The target was the histone-lysine N-methyltransferase EHMT1 from Portunus trituberculatus, possibly a single domain of it, and the binder was an antibody Fv, numbered sequentially along each chain.

Target sequence: MESSHPGNADELTGAMMKEKVTEELIIAVREGDEACMMLALTKDARPEVTVSNNAGKSECLVCIAATEGHDHLLPHLLQAGLSIEGGGTTDRTPLMLAAEKGHTLTVKALLTLGANSLKTDSGGKTVVVVTLVSRGYYR

Starting design: VH: EVQLLESGGGLVRPGGSLRLSCAASEFTFSDYRMVWVRQAPGKGLEWVSAIRDDGSSTYYADSVKSRFTISRDNSKNTLYLQMNSLRAEDTAVYYCARPIKYNPGTLELWGRGTLVTVSS VL: QSVLTQPPSVSAAPGQKVAVSCSGSSSIIELMPISWYQQLPGTAPKLLIYDNNKRPSGIPDRFSGSKSGTSATLGITGLQTGDEADYYCGTLDPPSGAIVFGGGTRLTVL

Predicted starting complex, target first:
């Protein structure tokens, strides 16, 4: 099915390509695939995209990388303009997500990059408290 | 041929206001984040402010927060910096800059700059 | 403090080579990509190196970049009098979202 107006076809094709490469970006970030992530970014993927998590909240790509333990992606995602403190409707920071999952190297990378260990979630819990609860140290 | 051209600089007294403009040409302005960087006479470069491609988010240096407002009009391919409550330390050449699209931490294209002088 | 430190000046003769260093006050420079900018006298800055070691189109290969640990280096070979300029390193500071620049290094070619 083709557009009868060249300008409309160009706009629709551009929007569809951006959507496709943004989906490729999301997959690359989940998988920890730096090369695919960088390729998607150079093909005009939108790094500001957010994705629903298991709790029905949305999370930015920095949050996803932190949850999956992909510390090697963090500098590139931050360089692409994403916040080290995360984004979306989630109340958990990337630092909390990495700590909750036990991703020690990712926690170290986030702290080295200046993540704020004193931020609290909606329940007032810091990364220390989140870590201790999630790993069974506290009730 | 790809260009950024700043305007609106001048002499202003402390406490005054100026509005800088940056006209973009020969590229798709709406695809890019945009940045203001300033350079005081004889000094180094200082990042001032940034704005997303669609204008949805703005970012400011602590030294200018609440006094400066970055904005853009994508229909006119123009970036703006509204500067209020100007101080002597705001005296600088102001550059607009276009980052690399996928790497807004790196400033690929720079304008010629416009001089702002804040003096009694 | 996320501060990029550069020597205030370097000098070398035409045809020689020179290195300009950029070091961070923290480990942030170790993880974040570094860019280099050239500012010729009386002109706007120009991007010279990005992503630590990549050259934009039109930048000759006698300009090079490298990074090791918390230090980055801009290398210039075959120096020409037209290379007399101020050189700035820059990187993103993730907590602020700002670009942090070094203080600049003035290169003098005899």
């Amino acid at each position: 099915m083709e557009s009868s107006h060249p300008g409309n076809a160009d706009e629709l094709t551009g929007a569809m390509m951006k959507e496709k490469v943004t989906e490729e970006l999301i997959i690359a970030v989940r998988e920890g695939d730096e090369a695919c992530m960088m390729l998607a970014l150079t093909k005009d993927a939108r790094p500001e995209v957010t994705v629903s998590n298991n709790a029905g909240k949305s999370e930015c790509l920095v949050c996803i990388a932190a949850t999956e333990g992909h510390d090697h992606l963090l500098p590139h995602l931050l360089q692409a303009g994403l916040s080290i403190e995360g984004g979306g409707t989630t109340d958990r920071t990337p630092l909390m997500l990495a700590a909750e999952k036990g991703h020690t190297l990712t926690v170290k990378a986030l702290l080295t990059l200046g993540a704020n260990s004193l931020k609290t979630d909606s329940g007032g819990k810091t990364v220390v408290v989140v870590t201790l609860v999630s790993r069974g140290y506290y009730r | 041929e790809v260009q950024l051209l700043e305007s609106g600089g001048g002499l202003v007294r402390p406490g005054g206001s100026l509005r800088l403009s940056c006209a973009a040409s020969e590229f798709t302005f709406s695809d890019y984040r945009m940045v203001w960087v300033r350079q005081a006479p004889g000094k180094g470069l200082e990042w001032v402010s940034a704005i997303r491609d669609d204008g949805s988010s703005t970012y400011y240096a602590d030294s200018v927060k609440s006094r400066f407002t970055i904005s853009r009009d994508n229909s006119k391919n123009t970036l703006y910096l509204q500067m209020n409550s100007l101080r002597a330390e705001d005296t600088a050449v102001y550059y607009c800059a276009r980052p690399i699209k996928y790497n807004p931490g790196t400033l690929e294209l720079w304008g010629r700059g416009t001089l702002v002088t804040v003096s009694s | 403090q996320s501060v990029l430190t550069q020597p205030p000046s370097v000098s070398a003769a035409p045809g020689q080579k020179v290195a300009v260093s950029c070091s961070g006050s923290s480990s942030i420079i170790e993880l974040m990509p570094i860019s280099w900018y050239q500012q010729l006298p009386g002109t706007a800055p120009k991007l010279l190196i990005y992503d630590n070691n990549k050259r934009p189109s039109g930048i000759p290969d006698r300009f090079s970049g490298s990074k090791s640990g918390t230090s980055a280096t801009l290398g210039i070979t075959g120096l020409q009098t037209g290379d007399e300029a101020d050189y700035y390193c820059g990187t993103l500071d993730p907590p602020s979202g700002a670009i942090v620049f070094g203080g600049g290094t003035r290169l003098t070619v005899l």

The site comprised helical surfaces around target L41, Q79 and L113, together with loop residues including D44, E48, I84 and G114. Initially, CDR-H3 lay against L41, T42, Q79 and A80, while CDR-L1 and CDR-L3 covered the region around L113. All structures and binding outcomes were computed predictions, not measurements.

## Design 1

The first substitution was light-chain P to V at position 33, in CDR-L1, where proline rested against target Q79. In this variant, predicted recognition of the target was poorer. Valine still touched Q79, but heavy-chain T106 lost its hydrogen bond to that residue, and light-chain P94 lost contact with target L113. The branched side chain may have unsettled neighbouring loops without offering a polar group in return. The starting design remained the running best.

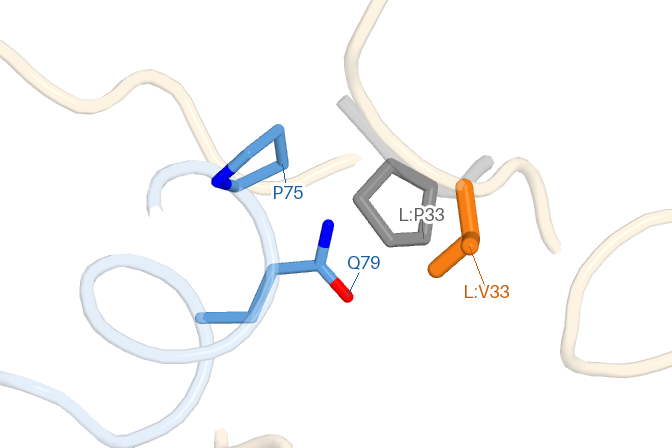
Light-chain P to V at position 33 beside target P75 and Q79, with the old side chain gray, the new one orange and target residues blue. Each close-up shows one of several predicted models, with close polar atoms joined by dashes; the text counts only contacts that most of the models share.

## Design 2

Heavy-chain D to E at position 53 (CDR-H2) was paired with light-chain S to G at position 27 (CDR-L1). The aspartate had no consistent target contact, and the serine only grazed target T112. Here the substitutions raised predicted binding. Neither position changed its contacts, leaving the gain unexplained. Both were carried into the running best.

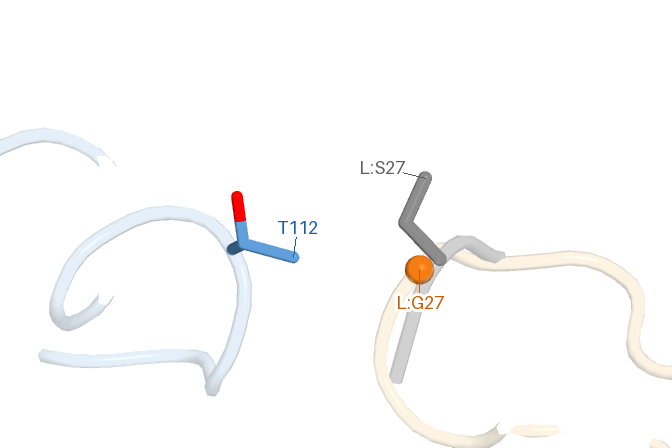
Light-chain S to G at position 27, near target T112.

## Design 3

This design combined heavy-chain P to S at position 104 (CDR-H3) with light-chain L to Y at position 31 (CDR-L1). The proline lay against target Q79, A80 and G81, and the leucine against T112 and L113. Introducing the pair improved predicted binding.

S104 hydrogen-bonded to the target Q79 backbone, including through its own backbone, while Y31 covered A109, T112 and L113. Light-chain L92 gained contact with Q79, whereas heavy-chain T106 lost its hydrogen bond there and light-chain M32 its contact. Replacing proline frees a backbone NH, and tyrosine offers a broad face to a helix, so either could have helped. Both joined the running best.

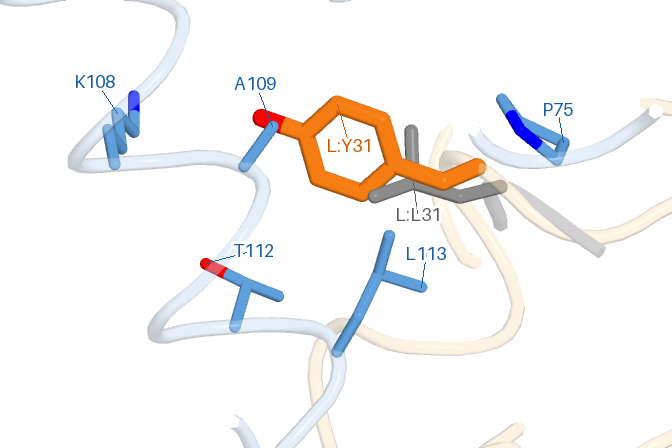
Light-chain L to Y at position 31, with target P75, K108, A109, T112 and L113.

## Design 4

Heavy-chain R to S at position 52 accompanied light-chain M to G at position 32. The arginine brushed target E48 and G81, while the methionine nestled against P75, L78 and L113. Predicted recognition of the target was much poorer in this variant. S52 made no consistent contact, and G32 scarcely reached P75. Light-chain P95 lost target G114, although heavy-chain Y102 gained a backbone hydrogen bond with A80. Removing methionine's hydrophobic bulk was a plausible cause, but was not separated from removing the arginine. Neither substitution was kept.

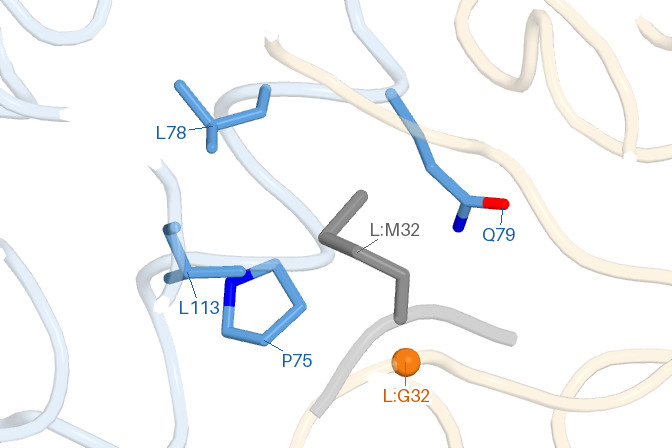
Light-chain M to G at position 32, with target P75, L78, Q79 and L113.

## Design 5

Light-chain P to V at position 33 was combined with light-chain L to P at position 92 (CDR-L3). Both original residues contacted target Q79, and the leucine also met L78. Here the pair lowered predicted binding. The V33 backbone hydrogen-bonded to Q79, and heavy-chain R52 formed a salt bridge with target E48. However, P92 only skimmed Q79, and heavy-chain N103 lost its hydrogen bond there. These losses may have outweighed the gains, and the running best stood.

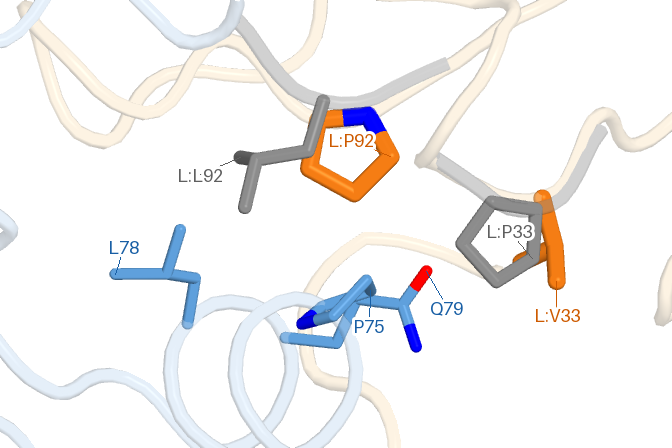
Light-chain P to V at position 33 and L to P at position 92, with target P75, L78 and Q79.

## Design 6

The heavy-chain substitutions were N to D at position 103 and S to I at position 104, both at residues that hydrogen-bonded to target Q79. Introducing them produced no appreciable shift in predicted binding. D103 still bonded to Q79, and I104 preserved the backbone-to-backbone bond while touching G81. This suggested that the serine hydroxyl was dispensable. The pair was not adopted.

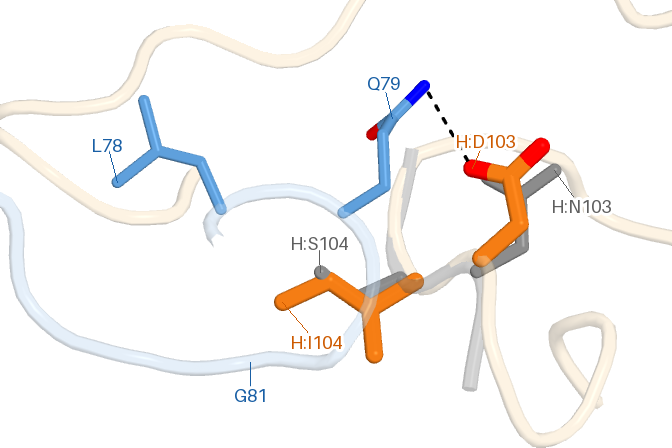
Heavy-chain N to D at position 103 and S to I at position 104, with target L78, Q79 and G81.

## Design 7

Light-chain Y to D at position 31 replaced the ring lying across target A109, T112 and L113. In this variant, predicted recognition was much poorer. Aspartate contacted only L113, probably covering too little of the helix while placing a charge against a largely nonpolar surface. Tyrosine was retained.

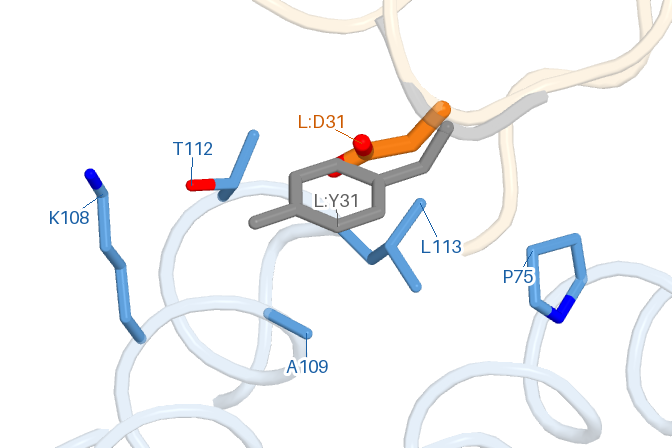
Light-chain Y to D at position 31, with target A109, T112 and L113.

## Design 8

The substitution was light-chain P to D at position 33, where proline touched target Q79. Here the change raised predicted binding. D33 kept that contact and hydrogen-bonded to Q79 through both backbone and side chain. Light-chain M32 regained Q79, and heavy-chain R52 formed a salt bridge with E48, although heavy-chain N103 lost its bond to Q79 and heavy-chain D31 approached the like-charged target D44.

Valine had also made the backbone bond in design 5, so the likely advantage was the carboxylate, a good acceptor for glutamine's amide. This design became the running best.

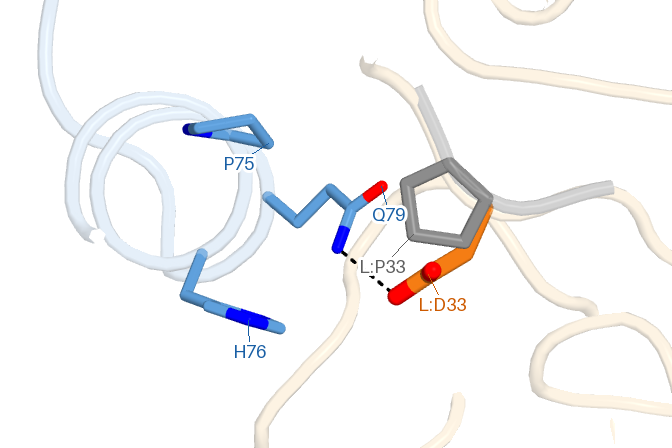
Light-chain P to D at position 33, with target P75, H76 and Q79.

## Design 9

Light-chain Y to N at position 31 again altered the residue spanning target A109, T112 and L113. Introducing asparagine brought a decline in predicted binding. N31 reached only L113, and light-chain P94 lost target I84, while heavy-chain D31 gained a salt bridge with target K18. Since a neutral residue also fell short, lost coverage probably mattered here, beyond any penalty for charge. The substitution was discarded.

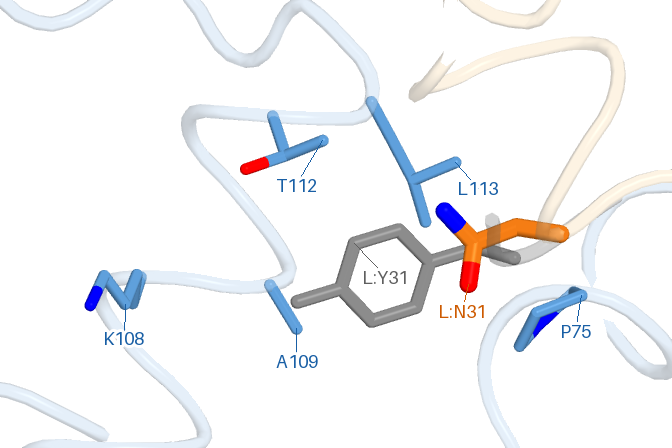
Light-chain Y to N at position 31, with target A109, T112 and L113.

## Design 10

Light-chain I to T at position 28 changed a CDR-L1 residue in marginal contact with target T112 and L113. Predicted recognition was intact in this variant. Threonine hydrogen-bonded to the T112 backbone, but at the interface edge such a bond may merely replace one with water. The running best was unchanged.

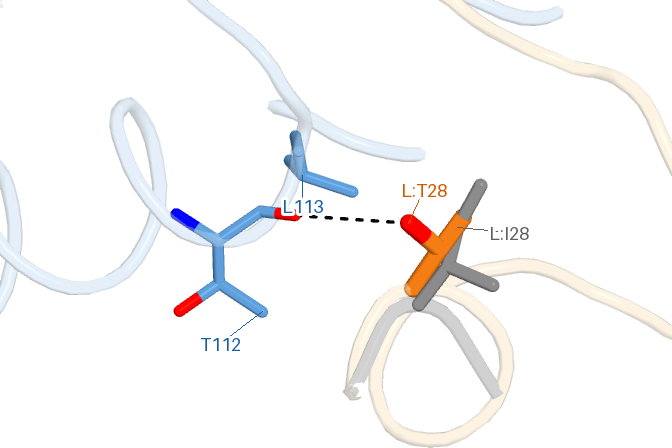
Light-chain I to T at position 28, with target T112 and L113.

## Design 11

Heavy-chain K to N at position 101 (CDR-H3) was paired with light-chain P to W at position 95 (CDR-L3). The lysine grazed target D44, and the proline sat against G114. Here the substitutions sharply lowered predicted binding. The complex could not be modelled reliably, so new contacts were unknown. Tryptophan may have crowded the target loop, or the lysine's charge may have been missed. Neither change was kept.

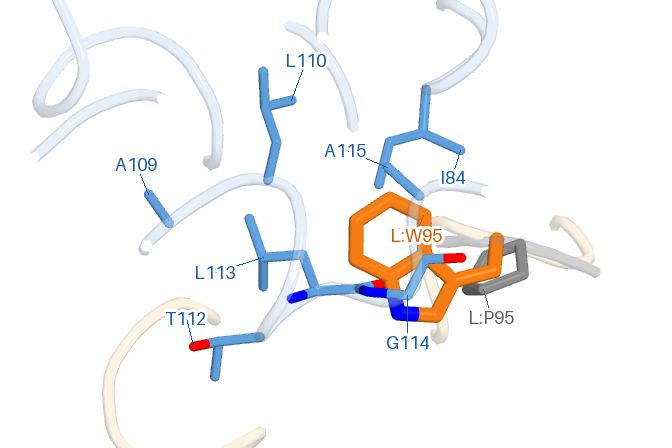
Light-chain P to W at position 95, laid onto the earlier design's pose near target I84, L113 and G114.

## Design 12

The heavy-chain substitutions were R to D at position 33 (CDR-H1) and S to G at position 104. The arginine lightly touched target A80 and G81, and the serine bonded to the Q79 backbone. Introducing both caused a large decline in predicted binding, and no dependable pose emerged. Charge reversal toward a site containing acidic residues, or a looser CDR-H3, could have been responsible. Both were discarded.

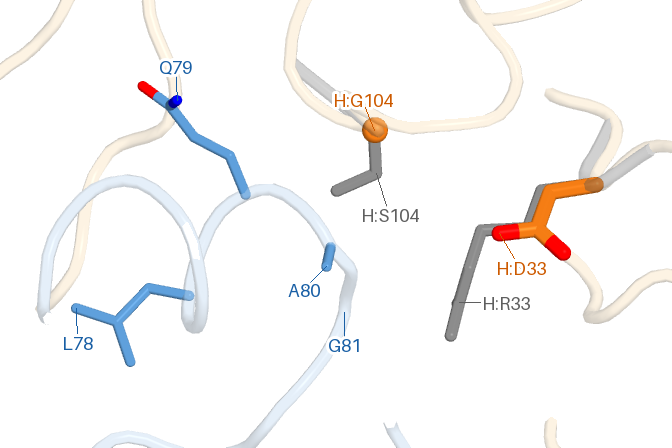
Heavy-chain R to D at position 33 and S to G at position 104, laid onto the earlier design's pose near target Q79, A80 and G81.

## Design 13

Light-chain I to L at position 28 accompanied light-chain P to D at position 94. The isoleucine brushed target T112 and L113, while the proline, in CDR-L3, fitted against L78, I84 and L113. In this variant, predicted recognition was much poorer, and the binder's placement was uncertain. A carboxylate facing that hydrophobic cluster seemed the likelier cause, though it was not tested alone. The running best stood.

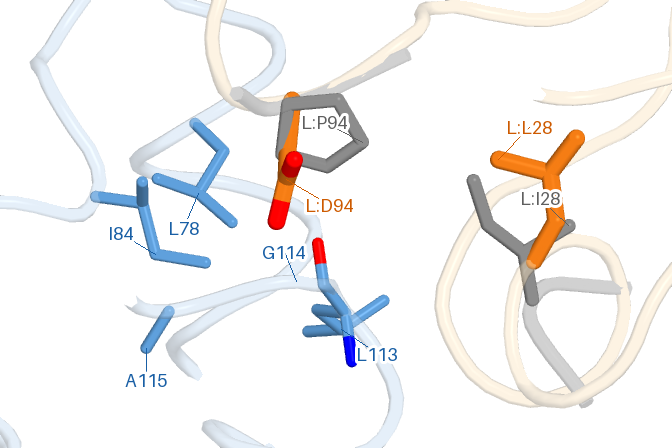
Light-chain I to L at position 28 and P to D at position 94, laid onto the earlier design's pose near target L78, I84 and L113.

## Design 14

Light-chain P to G at position 94 removed the ring contacting target L78, I84 and L113. Here the substitution lowered predicted binding. Glycine only skimmed I84 and L113, although light-chain Y31 gained contact with P75. Proline probably supplied both nonpolar surface and loop rigidity, and it was retained.

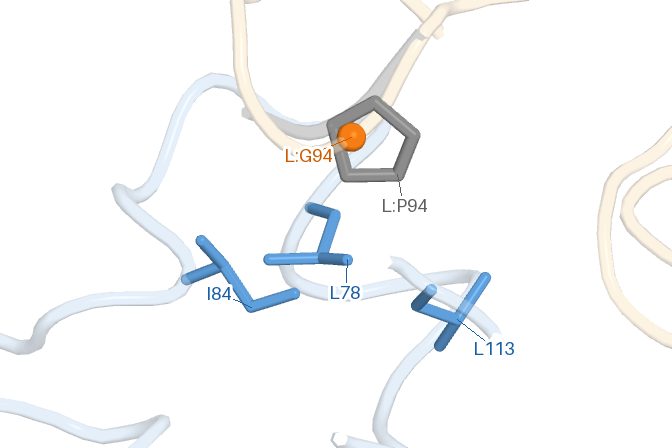
Light-chain P to G at position 94, with target L78, I84 and L113.

## Design 15

Heavy-chain S to V at position 104 was combined with light-chain I to V at position 28. The serine bonded to the target Q79 backbone, and the isoleucine grazed T112 and L113. Introducing the valines left predicted binding about the same. V104 kept the backbone bond and touched G81, while V28 contacted L113. As in design 6, the backbone at position 104 appeared to matter more than the hydroxyl. Neither substitution was adopted.

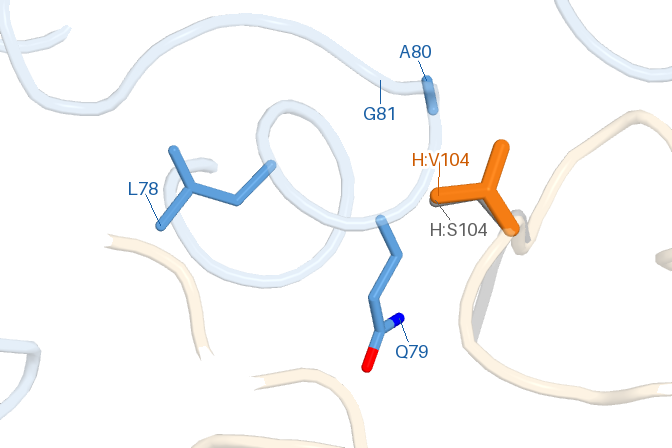
Heavy-chain S to V at position 104, with target L78, Q79, A80 and G81.

## Design 16

The light-chain substitutions were I to V at position 28, marginally touching target T112 and L113, and L to A at position 92, resting against Q79. Predicted recognition in this variant was much poorer. The binder adopted a different pose, with V28 making no consistent contact and A92 just reaching target T42. Because V28 had been tolerated in design 15, losing the leucine's support was the more probable cause. The pair was not kept.

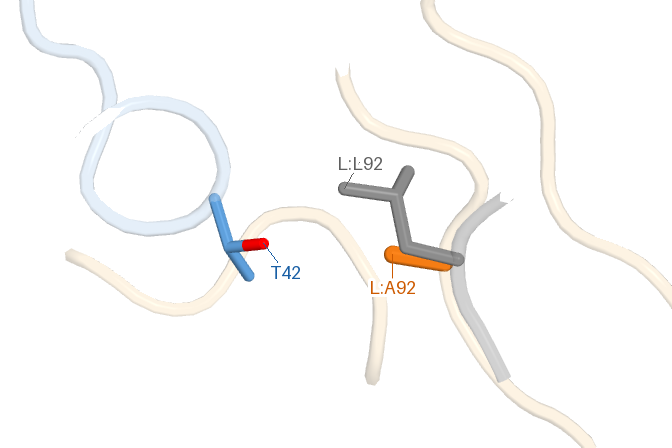
Light-chain L to A at position 92 near target T42, with the old binder laid onto the new pose.

## Final design and target preferences

Design 8 was the best overall, with a confidently modelled interface and far better predicted binding than the start. It carried heavy-chain E53 and S104 and light-chain G27, Y31 and D33.

Final sequence: VH: EVQLLESGGGLVRPGGSLRLSCAASEFTFSDYRMVWVRQAPGKGLEWVSAIREDGSSTYYADSVKSRFTISRDNSKNTLYLQMNSLRAEDTAVYYCARPIKYNSGTLELWGRGTLVTVSS VL: QSVLTQPPSVSAAPGQKVAVSCSGSSGIIEYMDISWYQQLPGTAPKLLIYDNNKRPSGIPDRFSGSKSGTSATLGITGLQTGDEADYYCGTLDPPSGAIVFGGGTRLTVL

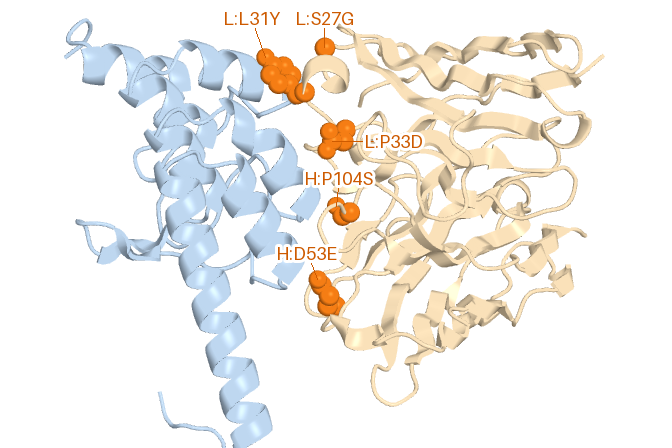
The final complex, with the target pale blue, the binder pale orange and side chains differing from the start shown as orange spheres.

The predictions favored polar partners for target Q79: aspartate at light-chain position 33, and a backbone hydrogen bond from heavy-chain position 104, where serine, valine and isoleucine were all accommodated. Around target L113, they favored broad or nonpolar side chains, with light-chain Y31 across A109 and T112, and P94 against L78 and I84. Light-chain position 28 was comparatively permissive.

Paired substitutions gave less certain support for keeping light-chain M32, L92 and P95 and heavy-chain R33, R52 and K101. The predictions disfavored small polar residues at light-chain position 31, valine at light-chain position 33, and shrinking or charging the side chains facing the target's hydrophobic cluster.